Nanobody design against a bacterial DUF3892 domain-containing protein

The nanobody covered a patch of the bacterial DUF3892 domain-containing protein built from strands, a neighbouring helix and the end of the chain. This surface offered aromatic rings and a proline for packing, with glutamines and backbone groups for hydrogen bonding.

Target sequence: MTTTHQVTCHTPDNNDADRRIQGLGGPDGGGWYQPLDYLIAGIESGAYKLWTVSPDGKSVWIVVAQRPNGRKYLKTDPDGVEPNNLLALRRCQ

Starting nanobody: QLQLVESGGGLVQAGGSMRLSCAASRNIRHSTLGWHRQAPGKQRELVAKIMGLVATYADSVKGRFTISRDNTKNTVYLQMNSLKVEDTAVYYCAATDYYTKETYWGQGTQVTVSS

Structure prediction before any mutation:
């Protein structure tokens, strides 16, 4: 059974230009946070789907994307190449 | 450096319920949080663990126990329902940081289930 969870915050990775994001968090279950590699693994395995609200107020799915060098990262669909909608989220506490 | 303090244990009759809490001295959002237990004469065993959205349970407690967390309070919980005499043990909270791989343990809280 695939669960669906809202993402409401991020932690940036300013030292990793391929990833840009260290992890994401949201409110379900009294609050949660996962590092990027765990998030990618969960999305790819189908354990859950993640979504967020873009700055224009629309709900958007979070998807796994890949840099030309093969490294995986997260962004929303739609978005540009960079994970702009995720970077616009507040920082996780 | 990180301190974990369990509370909520005690005596309960079989079939009853109990909720354990584990308070952390600092932010634990990057940690895998777990509950372990050790019955007299037995080895310590994993009961439940949670990392973010994923919780896993020992087969002996599935459907009866629920792990949860509140990162704003730096607290992890274990809700124990339909308790059995064999659940009698000292329950320990553990936290393993994702980045440093260090594991911290609480001092334990006694849970005694009477028939």
């Amino acid at each position: 059974m695939t669960t669906t969870h809202q993402v409401t915050c991020h932690t940036p990775d300013n030292n990793d230009a391929d990833r840009r994001i260290q992890g994401l968090g949201g409110p379900d279950g009294g609050g949660w946070y996962q590092p990027l590699d765990y998030l990618i693994a969960g999305i790819e395995s189908g354990a859950y789907k993640l979504w967020t609200v873009s700055p224009d107020g629309k709900s958007v799915w979070i998807v796994v994307a890949q840099r030309p060098n093969g490294r995986k990262y997260l962004k929303t669909d739609p978005d540009g190449v960079e994970p702009n909608n995720l970077l616009a989220l507040r920082r996780c506490q | 450096q990180l301190q974990l303090v369990e509370s909520g244990g005690g005596l309960v009759q079989a079939g009853g319920s109990m909720r354990l809490s584990c308070a952390a001295s600092r932010n634990i959002r990057h940690s895998t949080l777990g509950w372990h237990r050790q019955a007299p004469g037995k080895q310590r065993e994993l009961v439940a663990k949670i990392m973010g959205l994923v919780a896993t349970y020992a087969d002996s407690v599935k459907g009866r126990f629920t792990i949860s967390r509140d990162n704003t309070k730096n607290t992890v919980y274990l809700q124990m329902n339909s308790l059995k005499v064999e659940d009698t043990a000292v329950y320990y909270c553990a936290a393993t940081d994702y980045y440093t791989k260090e594991t911290y343990w609480g001092q334990g809280t006694q849970v005694t289930v009477s028939s």

Residues are numbered sequentially along each chain, not by an antibody scheme. In the binder's CDR1 loop, Asn27 and Arg29 hydrogen-bonded to the backbone of target Gln93, while Arg29 and His30 lay against target Tyr33. In CDR2, Leu53 nestled among target His5, Trp32 and Tyr48, and its backbone bonded to target Gln34. Binder Met51 (CDR2) and Tyr98 (CDR3) both rested on target Pro35 and Tyr38.

All structures and effects described here were predicted by computation and judged at the interface, not measured. Each variant was made from the baseline, the best design up to that point, and compared with it.

1. Met51→Val + Tyr98→Arg gave a poorer predicted binder. The variant could not be placed reliably on the target. Both original residues had covered target Pro35 and Tyr38, a largely nonpolar surface that a shorter valine and a charged arginine may suit less well, though their effects were not separated.

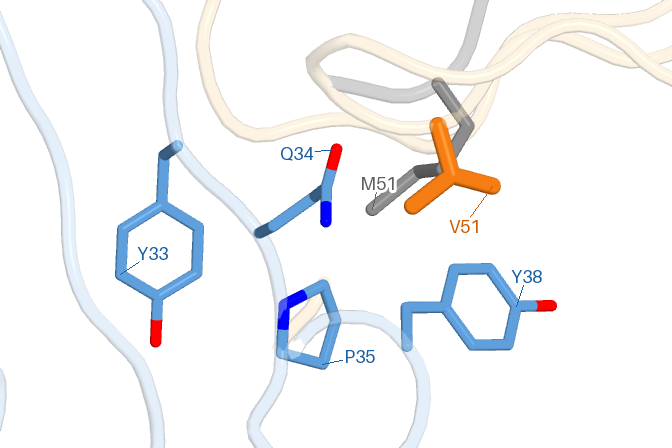
Met51→Val beside target Pro35 and Tyr38, with the old side chain gray, the new one orange and target residues blue. Throughout, dashed lines are the polar contacts of just the one model drawn; only those that persist from model to model count as bonds in the text.

2. Arg29→Ile left predicted binding about the same, and the change was not kept. Isoleucine still touched target Tyr33 and added Trp32, while binder Leu53 gained packing against target Gln34. Arginine's bond to the target Gln93 backbone was gone, so the gains and the loss may have cancelled.

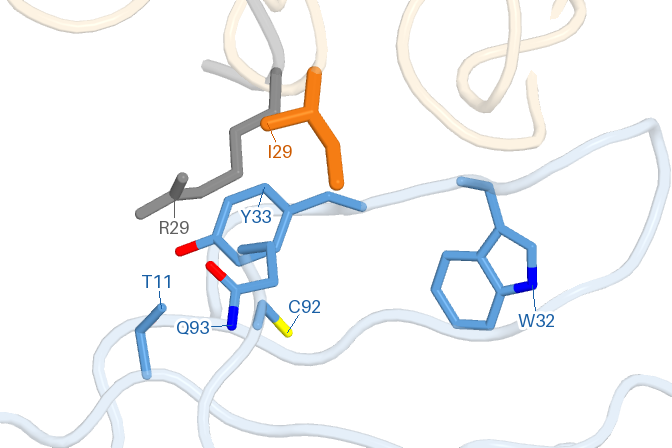
Arg29→Ile with target Trp32, Tyr33 and Gln93.

3. Arg29→Lys + Leu53→Ile was predicted to impair binding. Although both changes were conservative, no dependable complex emerged. Lysine lacks arginine's broad hydrogen-bonding group, and isoleucine branches closer to the backbone than leucine, so either could have disturbed the fit.

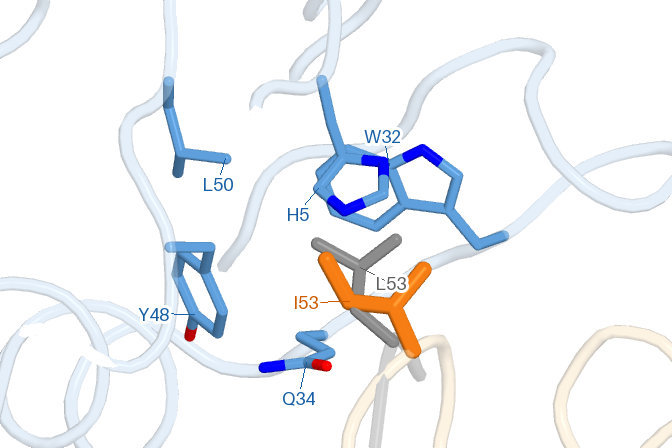
Leu53→Ile among target His5, Trp32 and Tyr48.

4. Met51→Asn made a poorer predicted binder, whose position on the target was uncertain. Methionine's flexible, nonpolar chain had reached target Pro35 and Tyr38. A short polar amide was probably a weak substitute against those rings.

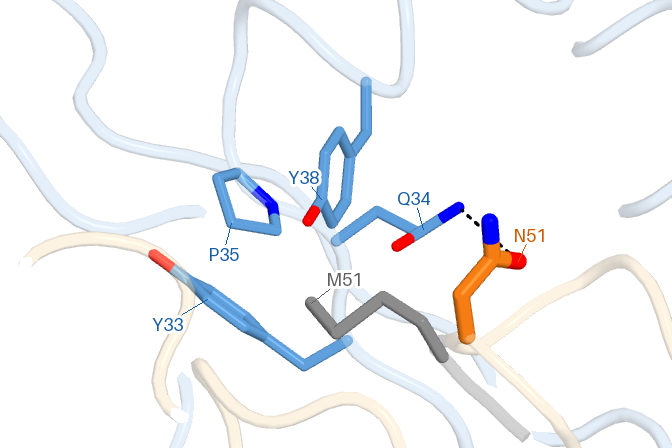
Met51→Asn near target Pro35 and Tyr38.

5. Arg29→Lys + Tyr98→Asp impaired predicted binding and left the binding geometry unresolved. Aspartate put a small, charged group where a ring had covered target Pro35 and Tyr38. That could be costly, but lysine may also have failed to replace arginine at target Tyr33 and Gln93.

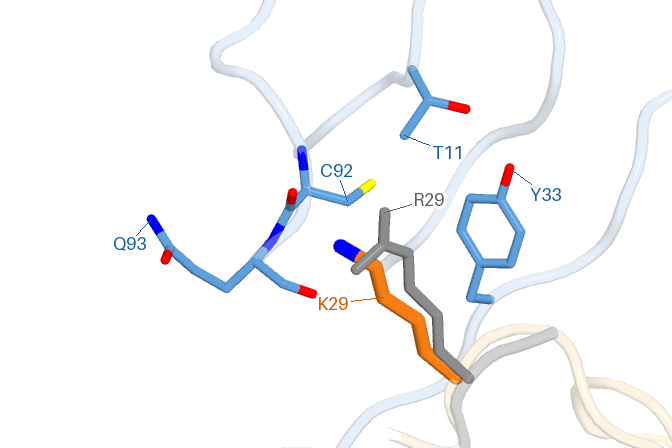
Arg29→Lys, laid onto the earlier design's pose, beside target Tyr33 and Gln93.

6. Leu53→Tyr was a poorer predicted binder, with no trustworthy placement. Leucine had fitted among target His5, Trp32 and Tyr48. Aromatic neighbours do not necessarily welcome another ring, and tyrosine may have been too long and rigid for the space.

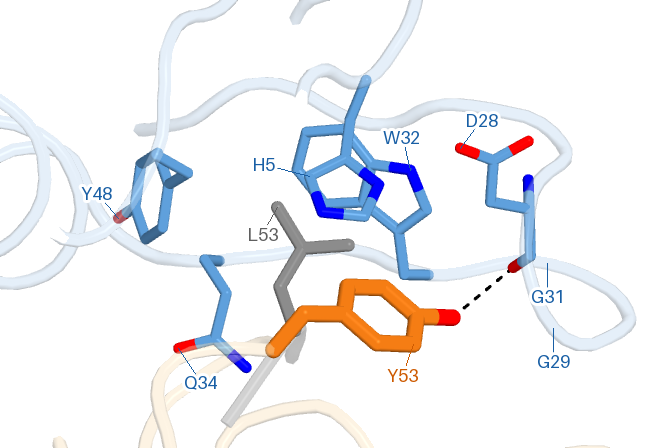
Leu53→Tyr with target His5, Trp32, Gln34 and Tyr48.

7. His30→Arg + Tyr99→His was predicted to improve binding, and both changes entered the baseline. Arg30 retained the contact with target Tyr33 and hydrogen-bonded to the backbone of target Cys92 and Gln93, a role suited to its long reach. In CDR3, Tyr99 had grazed target Gln22, Tyr33 and Pro35, whereas His99 grazed only Gln22. Elsewhere, binder Val54 met target Tyr48, and binder Tyr98 left target Tyr38 to pack against Tyr33 and bond to its backbone. Binder Arg29 lost its bond to target Gln93. The new bonds plausibly helped, but neither change was tested alone.

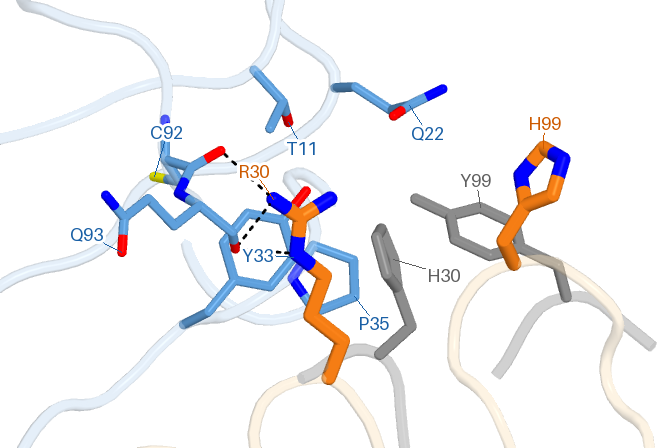
His30→Arg + Tyr99→His with target Gln22, Tyr33, Cys92 and Gln93.

8. Val54→Asp, in CDR2, yielded a poorer predicted binder. Packing against target Tyr48 gave way to a hydrogen bond with target Gln34, which also bonded to the backbone of binder Gly52. Meanwhile, binder Tyr98 lost its bond to target Tyr33. The new polar contacts apparently did not repay these losses and the cost of drawing a charge out of water.

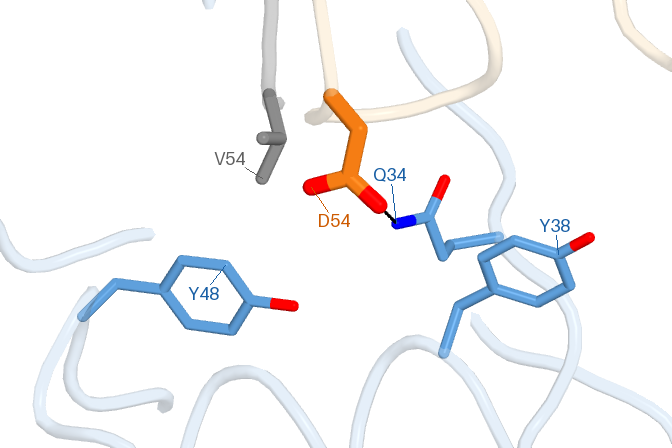
Val54→Asp beside target Gln34 and Tyr48.

9. Tyr98→Arg was predicted to impair binding severely, and no convincing complex formed in the model. Tyrosine had lain against target Tyr33 and Pro35 while bonding to the Tyr33 backbone. Arginine can donate hydrogen bonds too, but probably could not reproduce the ring's shape and packing.

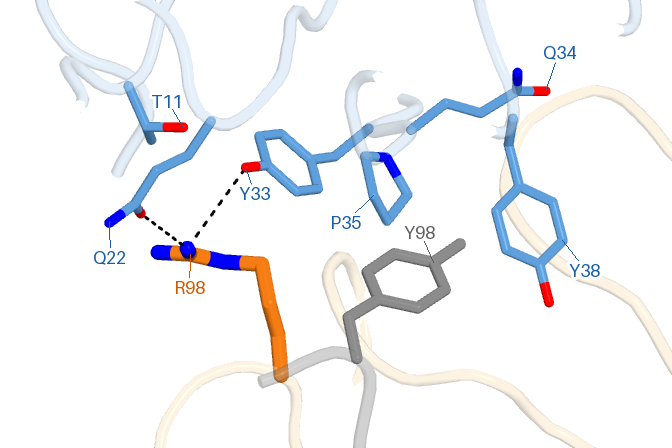
Tyr98→Arg near target Tyr33, Pro35 and Tyr38.

10. Leu53→Val produced a poorer predicted binder that could not be positioned with confidence. Valine is nonpolar but a carbon shorter than leucine, so it may have fallen short of target His5, Trp32 and Tyr48. Hydrophobicity alone seemed insufficient here.

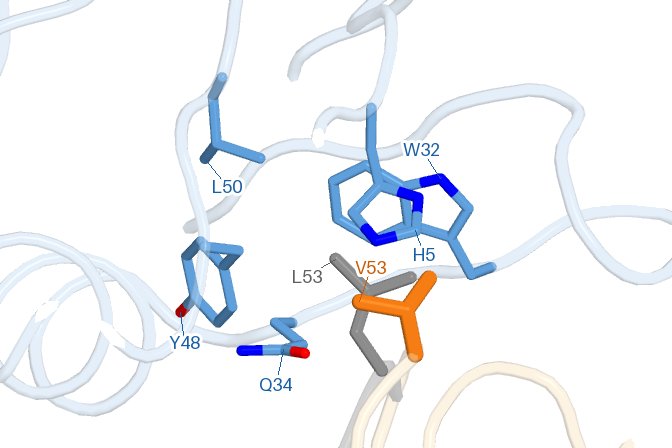
Leu53→Val among target His5, Trp32 and Tyr48.

11. Arg29→Leu gave a better predicted binder and was carried forward. In this baseline, arginine only brushed target Gly31, Trp32 and Tyr33, whereas leucine packed against the Trp32 and Tyr33 rings. Isoleucine had made similar contacts without benefit in variant 2, perhaps because arginine then still had a hydrogen bond to lose. The different branching may also have mattered.

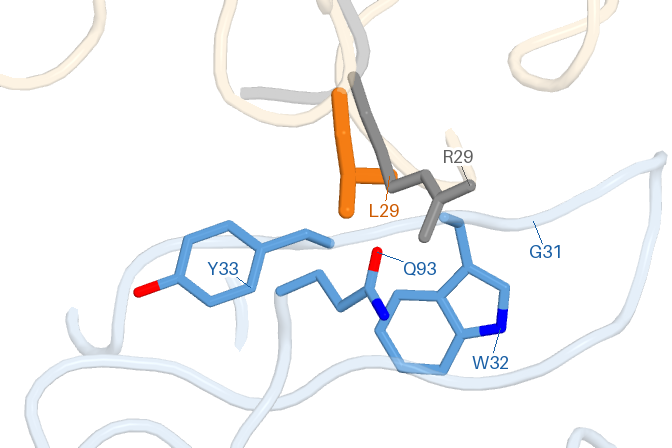
Arg29→Leu beside target Gly31, Trp32 and Tyr33.

12. Arg30→Trp greatly impaired predicted binding. Tryptophan lay against target Gln22 and Tyr33 but gave up the backbone bonds to Cys92 and Gln93. The losses spread: binder Leu29 left target Trp32, binder Tyr98 lost its bond to target Tyr33, and binder framework residue Asn71 lost one to the target Gly31 backbone. The bulky ring may have shifted the surrounding interface.

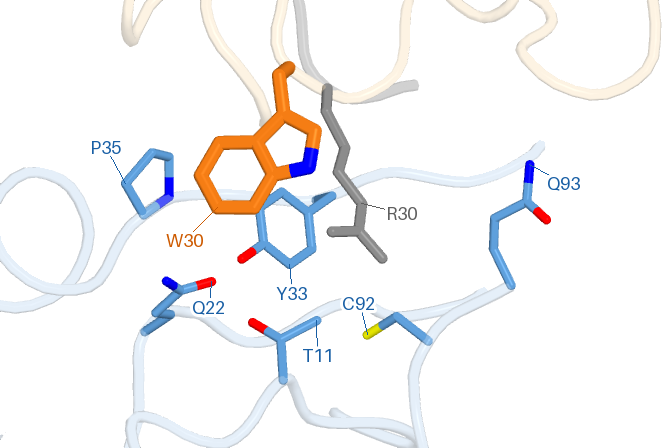
Arg30→Trp with target Gln22, Tyr33, Cys92 and Gln93.

13. Gly52→Phe, in CDR2, was a far poorer predicted binder, without a reliable bound arrangement. Glycine had only skimmed target Trp32, Tyr33 and Gln34. There may have been no room for a ring, or the loop may have needed glycine's backbone freedom to position binder Leu53.

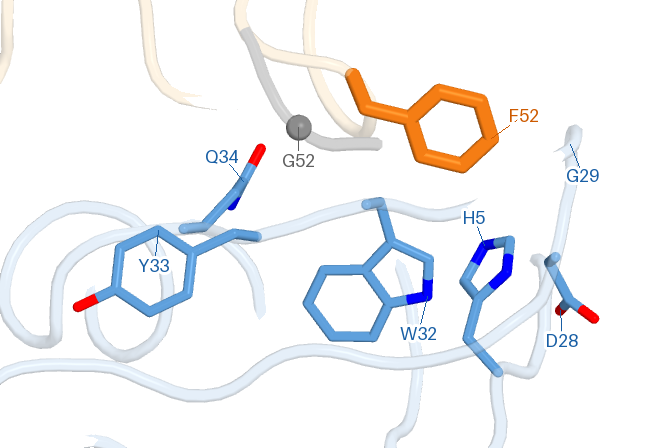
Gly52→Phe near target Trp32, Tyr33 and Gln34.

14. Arg30→Thr was predicted to impair binding sharply, and the nanobody's placement became uncertain. Threonine can form hydrogen bonds, but it was probably too short to lie along target Tyr33 and reach the backbone of Cys92 and Gln93 as arginine had.

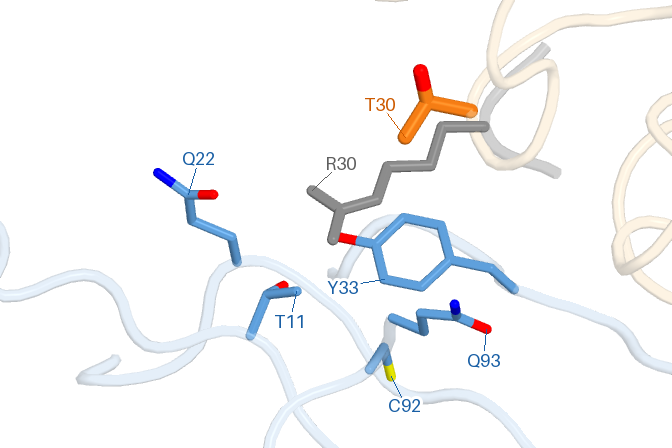
Arg30→Thr beside target Tyr33, Cys92 and Gln93.

15. Arg30→Leu + His99→Leu made a much poorer predicted binder. Leu30 touched target Tyr33 and Gln93, but its hydrocarbon side chain could not replace arginine's hydrogen bonds. Leu99 scarcely reached target Gln22, against which His99 had by then settled, and binder Tyr98 lost its bond to target Tyr33. Either change could have contributed.

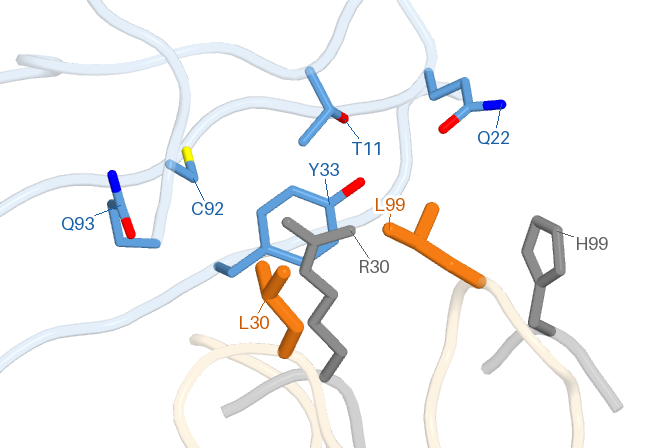
Arg30→Leu + His99→Leu with target Gln22, Tyr33 and Gln93.

16. Leu29→Asn + Tyr98→Ala impaired predicted binding. Leucine's packing against target Trp32 and Tyr33 dwindled to asparagine's faint contact with Tyr33 and Gln93, and alanine kept none of tyrosine's hold on target Tyr33 and Pro35. Binder Asn71 gained packing against target Gly30 and Gly31, apparently too little to offset the nonpolar contact lost at both sites.

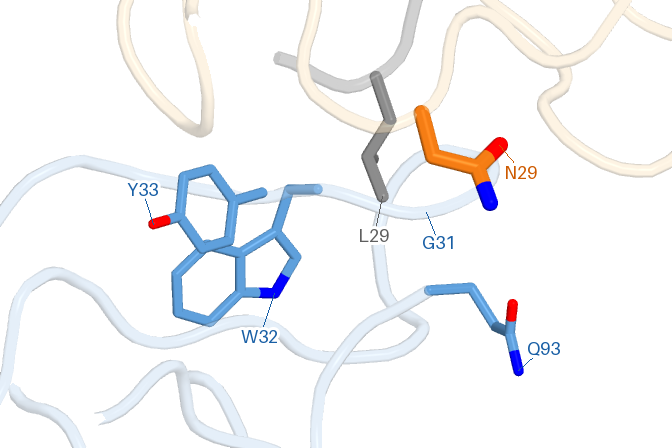
Leu29→Asn near target Trp32, Tyr33 and Gln93.

17. Leu53→Tyr, now on the current baseline, was a far poorer predicted binder. As in variant 6, no credible complex was found. The changes adopted in the other loops did not appear to relax the need for leucine's shape among target His5, Trp32 and Tyr48.

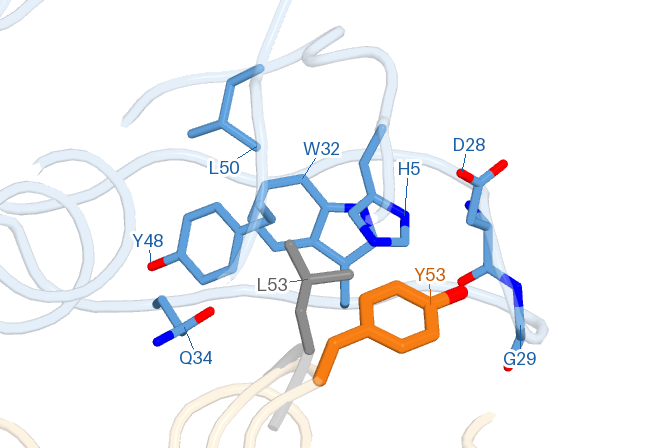
Leu53→Tyr among target His5, Trp32, Tyr48 and Leu50.

18. His99→Phe was predicted to improve binding and joined the baseline. Histidine had packed only against target Gln22, while phenylalanine also covered Tyr33 and Pro35. A larger, nonpolar ring probably suited these surfaces better. The original tyrosine had merely grazed the same residues, though in a different background, so its hydroxyl was not necessarily the reason.

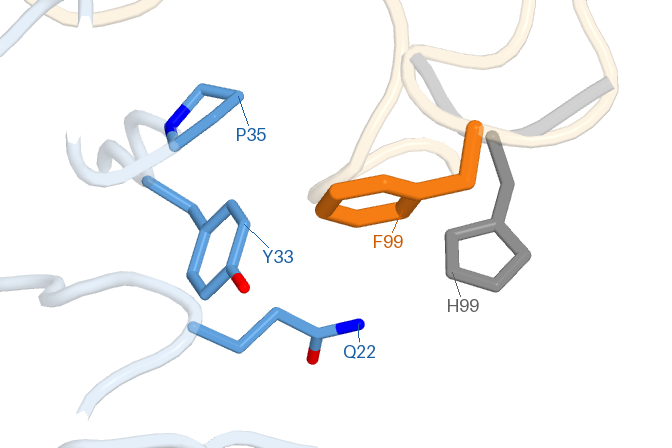
His99→Phe beside target Gln22, Tyr33 and Pro35.

19. Phe99→Leu strongly impaired predicted binding. Leucine lost target Tyr33 and Pro35 and made only glancing contact with Gln22. A backbone-to-backbone bond between binder Asn71 and target Gly30 also disappeared. Since both side chains are nonpolar, the ring's reach and flat face were the likely difference.

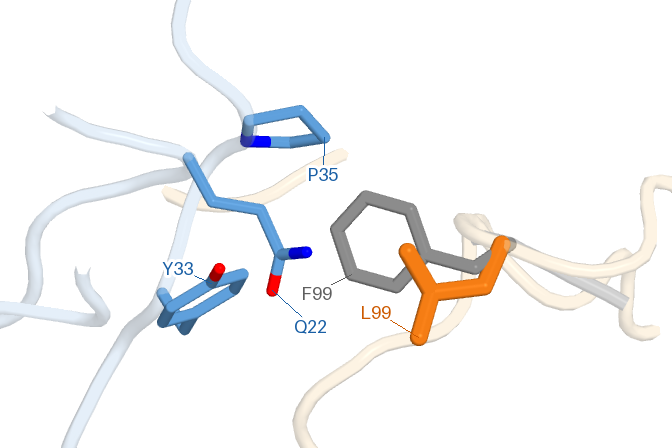
Phe99→Leu with target Gln22, Tyr33 and Pro35.

The best design was variant 18, which differed from the start by Arg29→Leu + His30→Arg + Tyr99→Phe. It was a far better predicted binder than the starting nanobody, and its interface was modelled with confidence.

Final nanobody: QLQLVESGGGLVQAGGSMRLSCAASRNILRSTLGWHRQAPGKQRELVAKIMGLVATYADSVKGRFTISRDNTKNTVYLQMNSLKVEDTAVYYCAATDYFTKETYWGQGTQVTVSS

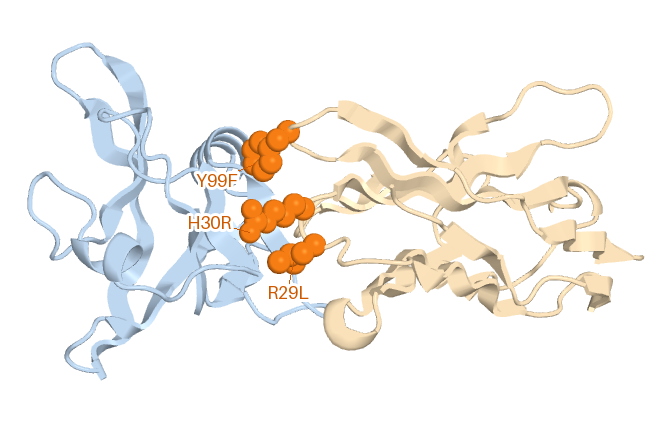
The whole final complex, with the target pale blue, the binder pale orange and the side chains that differ from the start as orange spheres.

Overall, the predictions favored a binder that surrounded target Tyr33 with close packing and added hydrogen bonds to the target's backbone. In CDR1, this meant a nonpolar leucine at 29 against target Trp32 and Tyr33, and an arginine at 30 long enough to bond to target Cys92 and Gln93. In CDR3, it meant aromatic rings over target Tyr33 and Pro35: tyrosine at 98, which also bonded to the Tyr33 backbone, and phenylalanine at 99, which also covered target Gln22.

In CDR2, the predictions favored the original residues: Met51 against target Tyr38, a glycine at 52, Leu53 among target His5, Trp32 and Tyr48, and valine over aspartate at 54. Binder Asn71 added framework contacts with target Gly30 and Gly31. The changes to avoid, on this computed evidence, were a short polar residue at 51, bulk at 52, a larger or smaller side chain at 53, replacement of the arginine at 30, and loss of the ring at 98 or 99.